# Mutating a minibinder against a Deinococcus UspA family protein

The target was a nucleotide-binding universal stress protein of the UspA family, from Deinococcus.

Target sequence: MFRHLLVPVDHHPACHPAAHHAYDLTRALGGRVTLLHILERDTPPERTSADRHLETLAAGARRPPARVVLPVRDHDVQGAIAHYARKHAADLIVLGISGAGGLTDDALGKFAVNLARLSALPVHLTGSRPPSEAVPSRWVQVLGDRHRAAHPGVDGARSEP

Starting binder sequence: RSLSMLVSIAKNAVEDEALKHIGLSDEELKQVVIKLMKKNGFAKFPEKLVVEIAEEVVKLLRQ

Here is the predicted structure of the unmutated complex.
Amino acid sequence: MFRHLLVPVDHHPACHPAAHHAYDLTRALGGRVTLLHILERDTPPERTSADRHLETLAAGARRPPARVVLPVRDHDVQGAIAHYARKHAADLIVLGISGAGGLTDDALGKFAVNLARLSALPVHLTGSRPPSEAVPSRWVQVLGDRHRAAHPGVDGARSEP
Amino acid sequence: RSLSMLVSIAKNAVEDEALKHIGLSDEELKQVVIKLMKKNGFAKFPEKLVVEIAEEVVKLLRQ
């Protein structure tokens, strides 16, 4: 079970669905969320802007997430995230960038693979759908199969109405 | 305003193909990067944002 979910974000609202997905996961399963705001320039105006963005994004959570501003050195975004994740015992990284249609798995794929390698953590890629639809139909089907594991498979197939 | 994560995602998605065109001018390379970004999930982003990210990607490729 994942106990510490790390959500890297920047100023663009396309990062919001990943954060809301992490909130839904931890609401259902327990654990905590850290919002990790990537910051290219570590100046007081940029920190203030990042803090405001984190405040807005955190307001969508019922359980307050940790809010962290992470300055990036030498444009090494993936290295900075991986270092933070290892230092602070994160056990899952949640990524998702959504515009009107979201990013393809190909766009996030190289970034996610590199980040998983550097951090030694699983990386969860989220879709562009609203978090209220976060329970996949596959999960519902699996739970149904488990409840039916103790009976013969003939019940639902040929029995009538 | 910092878009470091979006720029990093775009660079990772396009850099292998974009580097084949490194001999082009900055503007020509930017247009190649824009085209590649649109093929890699950025097509539905606002055009102004795509251009802004592409400019930063070109700068990083030239380093």

All structures and binding effects described here were predicted by computation, and none were measured.

1. The first mutation was Ser8Gln, in the binder's first helix, where the serine lay against the target's Val77 and Phe111. In silico, the variant's affinity declined relative to the starting design, which remained the running best. No reliable bound arrangement emerged, so it could only be guessed that glutamine was too long for the space.

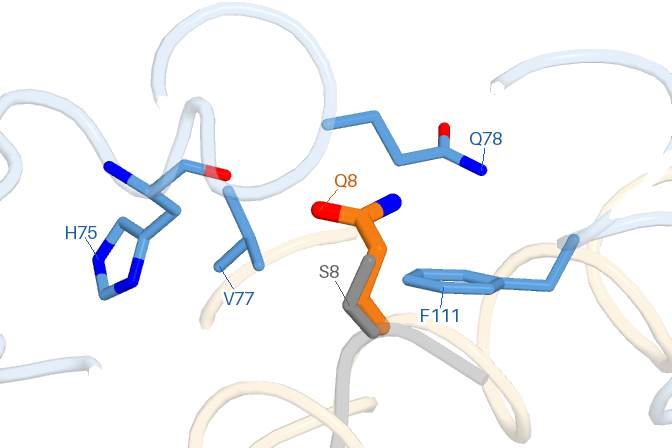
Ser8Gln with target His75, Val77, Gln78 and Phe111, showing the old side chain in gray, the new one in orange and target residues in blue. Here and below, any dashes link polar atoms that lie close in one sampled model; only those that persist from model to model count as bonds in the text.

2. The binder was altered by Phe42Thr, at a loop position whose ring rested on the target's Leu103. Its predicted grip loosened, and the mutation was dropped. The variant could not be placed on the target with confidence, but a small, polar threonine would plausibly cover leucine less well than the ring had.

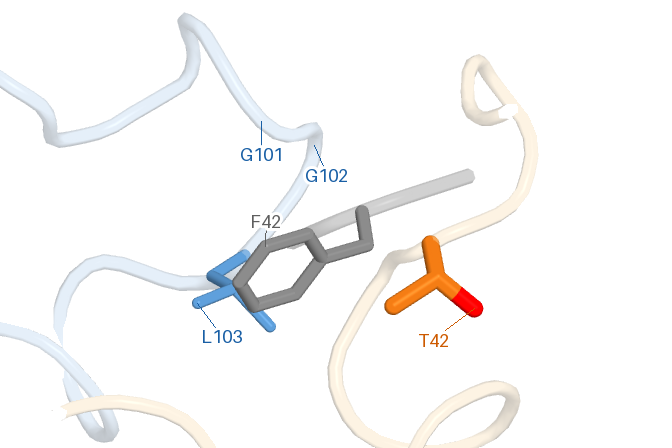
Phe42Thr with target Gly101, Gly102 and Leu103.

3. Phe45Tyr added a hydroxyl to a binder loop residue that lay along the target's Ile97, Ser98, Gly99 and Leu103. The modelled complex seemed far more tightly bound, and this became the running best. The tyrosine only grazed target His12, Ala100, Gly101 and Leu103. Elsewhere, the backbones of binder Leu3 and Ser4 gained hydrogen bonds to target Glu40, while Leu3 left target His12 and binder Met5 lost its packing on target Pro8 and its backbone bond to Asp10. The benefit may have come from this reseating of the binder more than from tyrosine's own contacts.

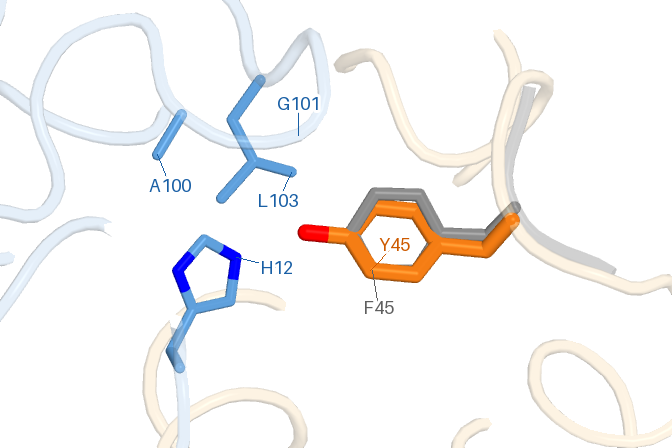
Phe45Tyr with target His12, Ala100, Gly101 and Leu103, the old binder laid onto the new pose.

4. Asn40Ala shortened a residue in the binder's second helix that touched target Ala107 and shared a backbone-to-backbone hydrogen bond with target Thr104. Afterward, the computed affinity was about the same, and asparagine stayed. Alanine lost the Ala107 contact but still bonded to Thr104 through its backbone, which probably explained the tolerance.

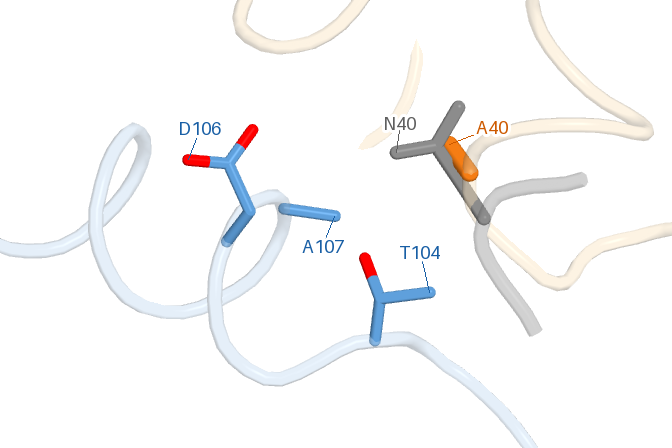
Asn40Ala with target Thr104, Asp106 and Ala107.

5. Glu56Trp, in the binder's third helix, replaced a glutamate that leaned on target His75 and hydrogen-bonded to it. The predicted outcome was no real change in binding, so the running best stood. Tryptophan made the same kinds of contact with His75, suggesting that the negative charge was dispensable and extra bulk added little.

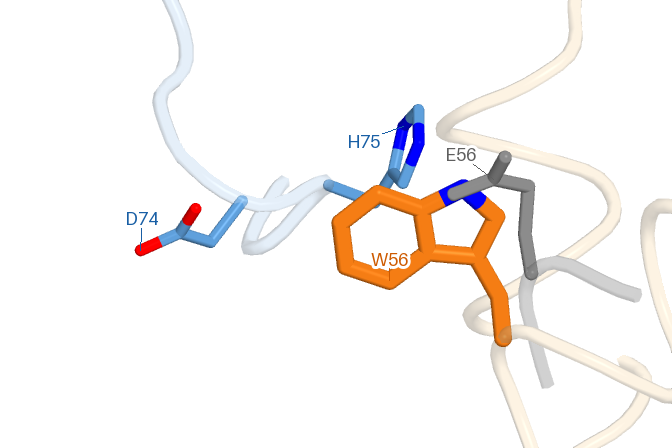
Glu56Trp with target Asp74 and His75.

6. Arg1Met changed the binder's first residue, which had only brushed target Glu40. The mutation strengthened predicted binding and joined Phe45Tyr in the running best. Methionine settled against target His12 and Ile97, while binder Ser2 gained a backbone hydrogen bond to target Asp10 and binder Ser8 bonded to the backbone of target His75. A flexible, nonpolar side chain probably anchored this end of the chain better than the charged arginine had.

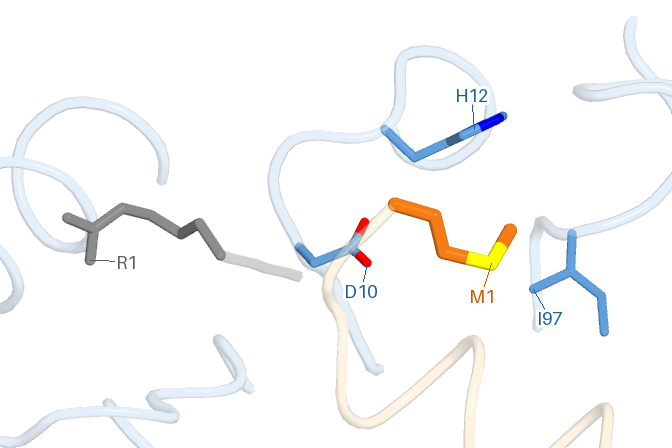
Arg1Met with target Asp10, His12 and Ile97, the old binder laid onto the new pose.

7. Met5Trp enlarged a residue of the binder's first helix that sat against target Val77 and Phe111. In silico, affinity declined relative to the running best, and methionine was retained. Tryptophan kept those partners and also reached target Pro8, Asp10, Ile38 and Ile81. However, binder Ser2 lost its packing on target Asp10 and Glu40, and binder Ser8 its bond to target His75. Making room for the ring may have cost more than its contacts returned.

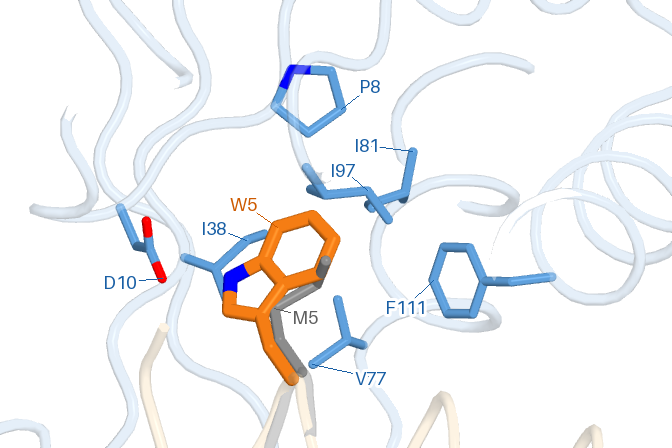
Met5Trp with target Pro8, Asp10, Ile38, Val77, Ile81, Ile97 and Phe111.

8. The binder's loop was altered by Phe42Ile, exchanging the ring on target Leu103 for a branched hydrocarbon. The modelled grip loosened greatly, and the mutation was discarded. There was no trustworthy bound structure to inspect, but the result suggested that being nonpolar was not enough here.

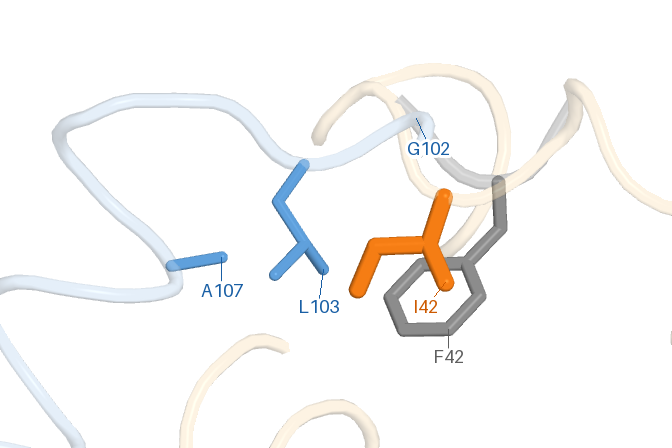
Phe42Ile with target Gly102, Leu103 and Ala107.

9. Val7Ile lengthened a side chain in the binder's first helix that touched target His75. The predicted complex seemed about as tightly bound, and valine stayed. Isoleucine still met His75, although binder Leu3 lost its contact with that histidine and binder Glu56 its hydrogen bond. There was apparently room for another carbon, with no net benefit.

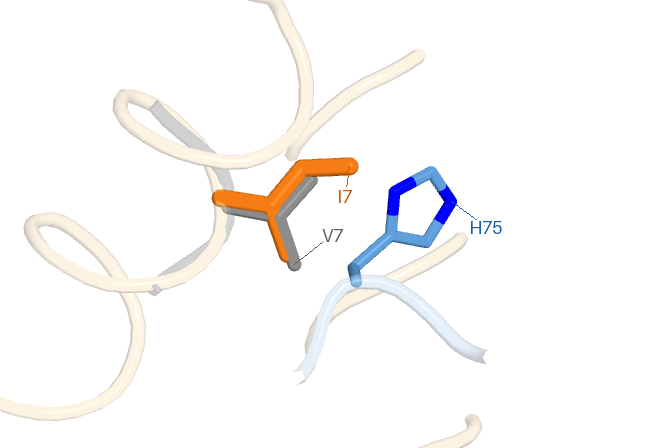
Val7Ile with target His75.

10. Asn40Lys placed a positive charge where the binder's asparagine touched target Ala107 and bonded through its backbone to Thr104. Afterward, the computed affinity was lower, and the running best was unchanged. Lysine kept the backbone bonds and formed a salt bridge with target Asp106, but the Ala107 contact disappeared and binder Tyr45 left target Gly101. Charged groups must shed water to pair, so the bridge may have gained too little to offset the disturbance nearby.

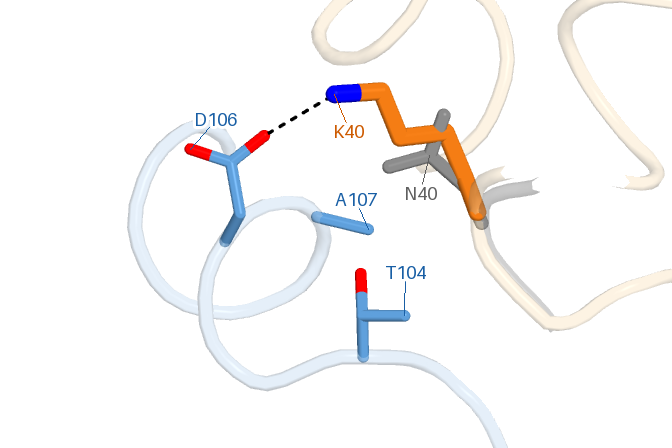
Asn40Lys with target Thr104, Asp106 and Ala107.

11. Glu56Asn put a shorter, neutral side chain in place of the binder glutamate bonded to target His75. The modelled outcome was no real change in binding, and the mutation was not kept. Asparagine preserved both the packing and the hydrogen bond, so an amide appeared to serve as well as the acid.

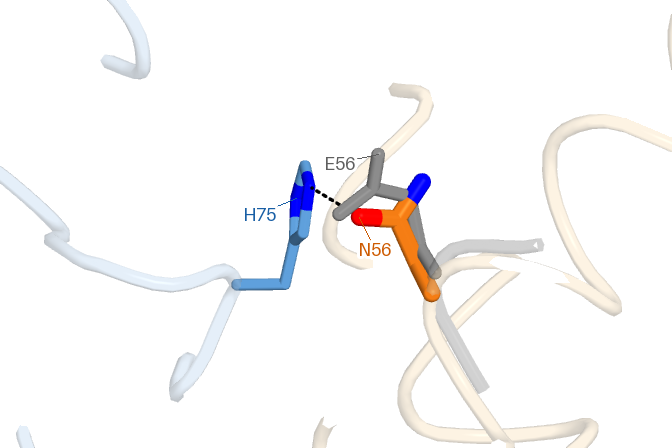
Glu56Asn with target His75.

12. Glu56Leu made the same binder position, beside target His75, nonpolar. It left predicted binding essentially unchanged, and glutamate again stayed. Leucine lay against the histidine without a hydrogen bond, implying that this bond contributed little overall.

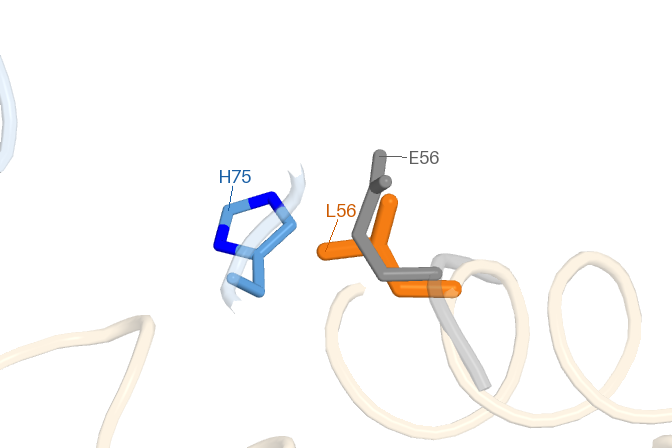
Glu56Leu with target His75.

13. Asn12Tyr, in the binder's first helix, replaced a residue that hydrogen-bonded to target Gln78 and nestled against Lys110, Phe111 and Asn114. In silico, affinity declined sharply relative to the running best, which was kept. Tyrosine touched Gln78, Phe111 and Asn114, but its hydrogen bond went to Asn114 and the Lys110 contact was lost. The site may have needed asparagine's compact shape and its bond to Gln78.

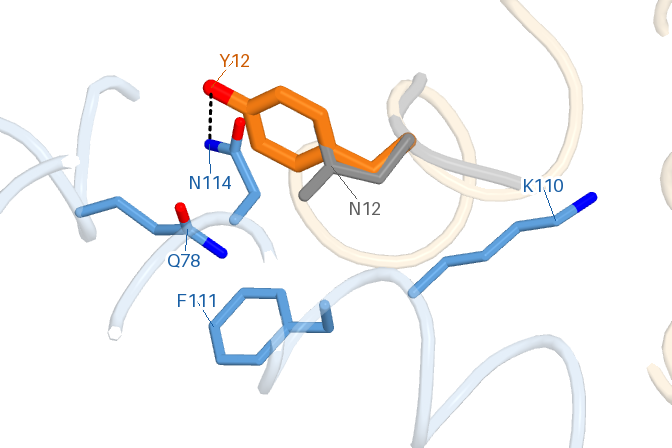
Asn12Tyr with target Gln78, Lys110, Phe111 and Asn114.

14. The binder was altered by Phe42Leu, another replacement for the ring resting on target Leu103. Its predicted grip became much looser, and phenylalanine stayed. Leucine still touched Leu103, so the contacts did not explain the loss. Taken with threonine and isoleucine, it suggested a need for the large, flat ring, perhaps to hold the binder's loop in shape.

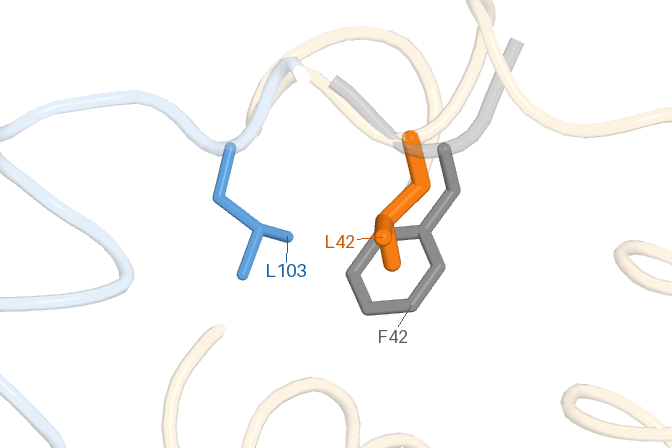
Phe42Leu with target Leu103.

15. Asn12Gln lengthened by one carbon the binder side chain that bonded to target Gln78 and touched Lys110, Phe111 and Asn114. The modelled complex seemed far more loosely bound, and the mutation was dropped. Glutamine retained only Asn114 as a partner, and binder Ser4 and Ser8 lost side-chain hydrogen bonds to target Glu40 and His75, respectively. The same amide on a longer stalk apparently no longer fitted.

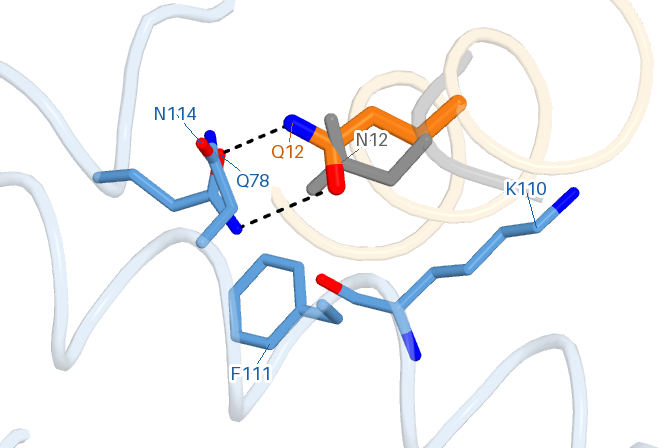
Asn12Gln with target Gln78, Lys110, Phe111 and Asn114.

16. Glu56Gln removed the charge from the binder residue bonded to target His75 while preserving its length. Afterward, the expected affinity was about the same, and the running best stood. Glutamine touched and bonded to His75 as glutamate had, further evidence of a permissive position.

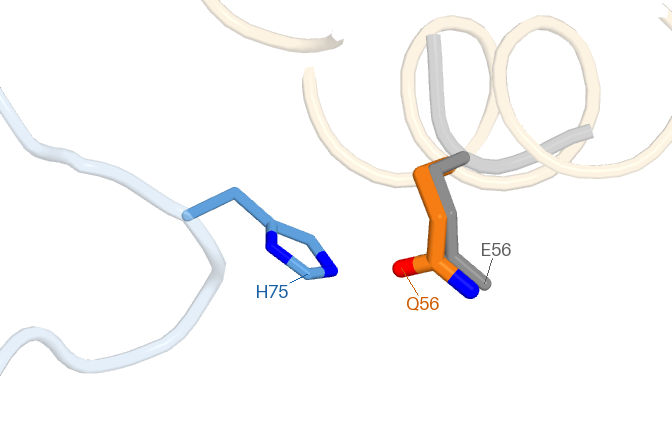
Glu56Gln with target His75.

17. Val7Ala trimmed the binder side chain that rested on target His75. The predicted outcome was a large loss of binding, and valine was retained. Alanine made no lasting contact with the target, binder Ser8 lost its bond to the His75 backbone, and binder Asn40 left target Ala107. Since isoleucine had been tolerated, this position probably needed at least valine's bulk to seat the helix.

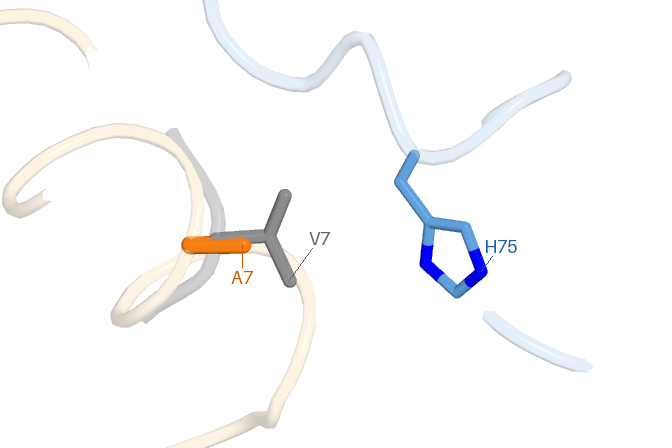
Val7Ala with target His75.

18. Asn12Glu introduced an acid where the binder's asparagine bonded to target Gln78 and met Lys110, Phe111 and Asn114. It greatly weakened predicted binding and was not kept. Glutamate touched Gln78, Phe111 and Asn114 and bonded to Asn114, but formed no salt bridge with Lys110. Like tyrosine and glutamine, it gave up the Gln78 bond and the Lys110 contact, a plausible common cause.

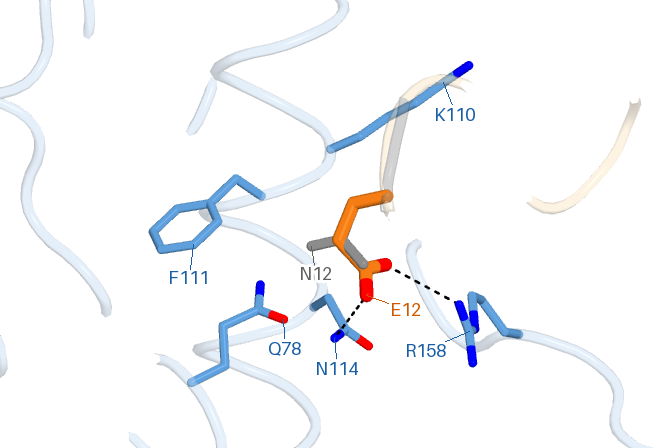
Asn12Glu with target Gln78, Lys110, Phe111, Asn114 and Arg158.

19. Met5Asp put a short, charged side chain where the binder's methionine met target Val77 and Phe111. In silico, affinity fell far below that of the running best, and methionine stayed. Aspartate lost those nonpolar contacts and sat close to the target's Asp10. Repulsion between like charges probably compounded the loss of packing.

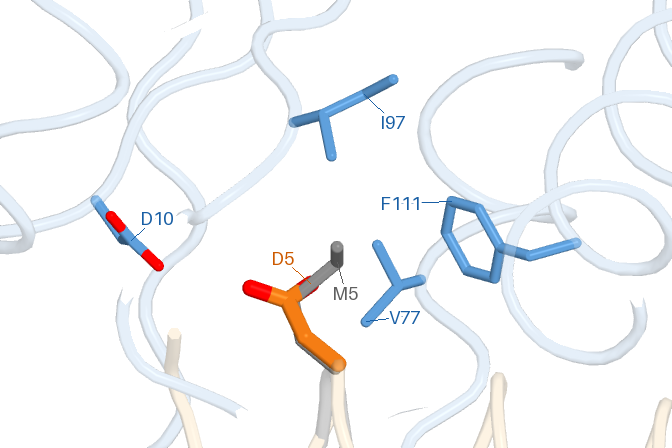
Met5Asp with target Asp10, Val77, Ile97 and Phe111.

The best design overall came from trial 6 and carried Arg1Met and Phe45Tyr. It was predicted to bind far better than the starting design, and its interface was modelled with confidence.

Final binder sequence: MSLSMLVSIAKNAVEDEALKHIGLSDEELKQVVIKLMKKNGFAKYPEKLVVEIAEEVVKLLRQ

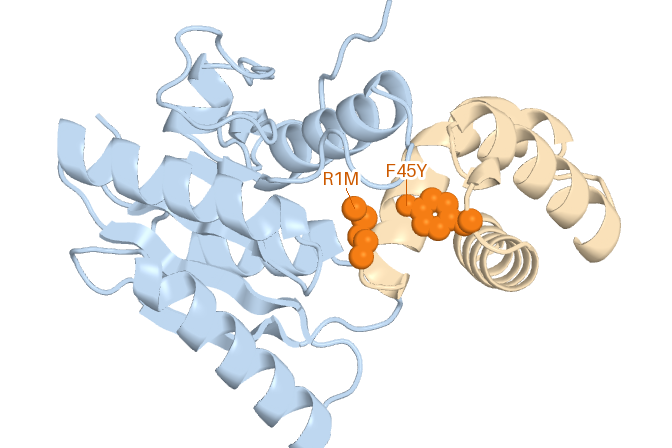
The final complex, with the target in pale blue, the binder in pale orange and the side chains changed by Arg1Met and Phe45Tyr as orange spheres.

The predictions favored an interface carried largely by the binder's N-terminus and first helix. Methionine was preferred to arginine at position 1, against target His12 and Ile97, while the backbone of binder residues 2 to 4 bonded to target Asp10 and Glu40. Along the helix, they favored a flexible, nonpolar methionine at position 5 against target Val77 and Phe111, valine or isoleucine at 7 against target His75, a small serine at 8, and a compact asparagine at 12 bonded to target Gln78.

Near target Leu103, the predictions favored aromatic binder residues: phenylalanine at 42 and tyrosine at 45. Binder position 40 held target Thr104 through its backbone and accepted asparagine or alanine, while position 56 tolerated every side chain tried. The changes to avoid, by these predictions, were tryptophan or aspartate at 5, alanine at 7, longer side chains at 8 or 12, lysine at 40, and loss of the ring at 42.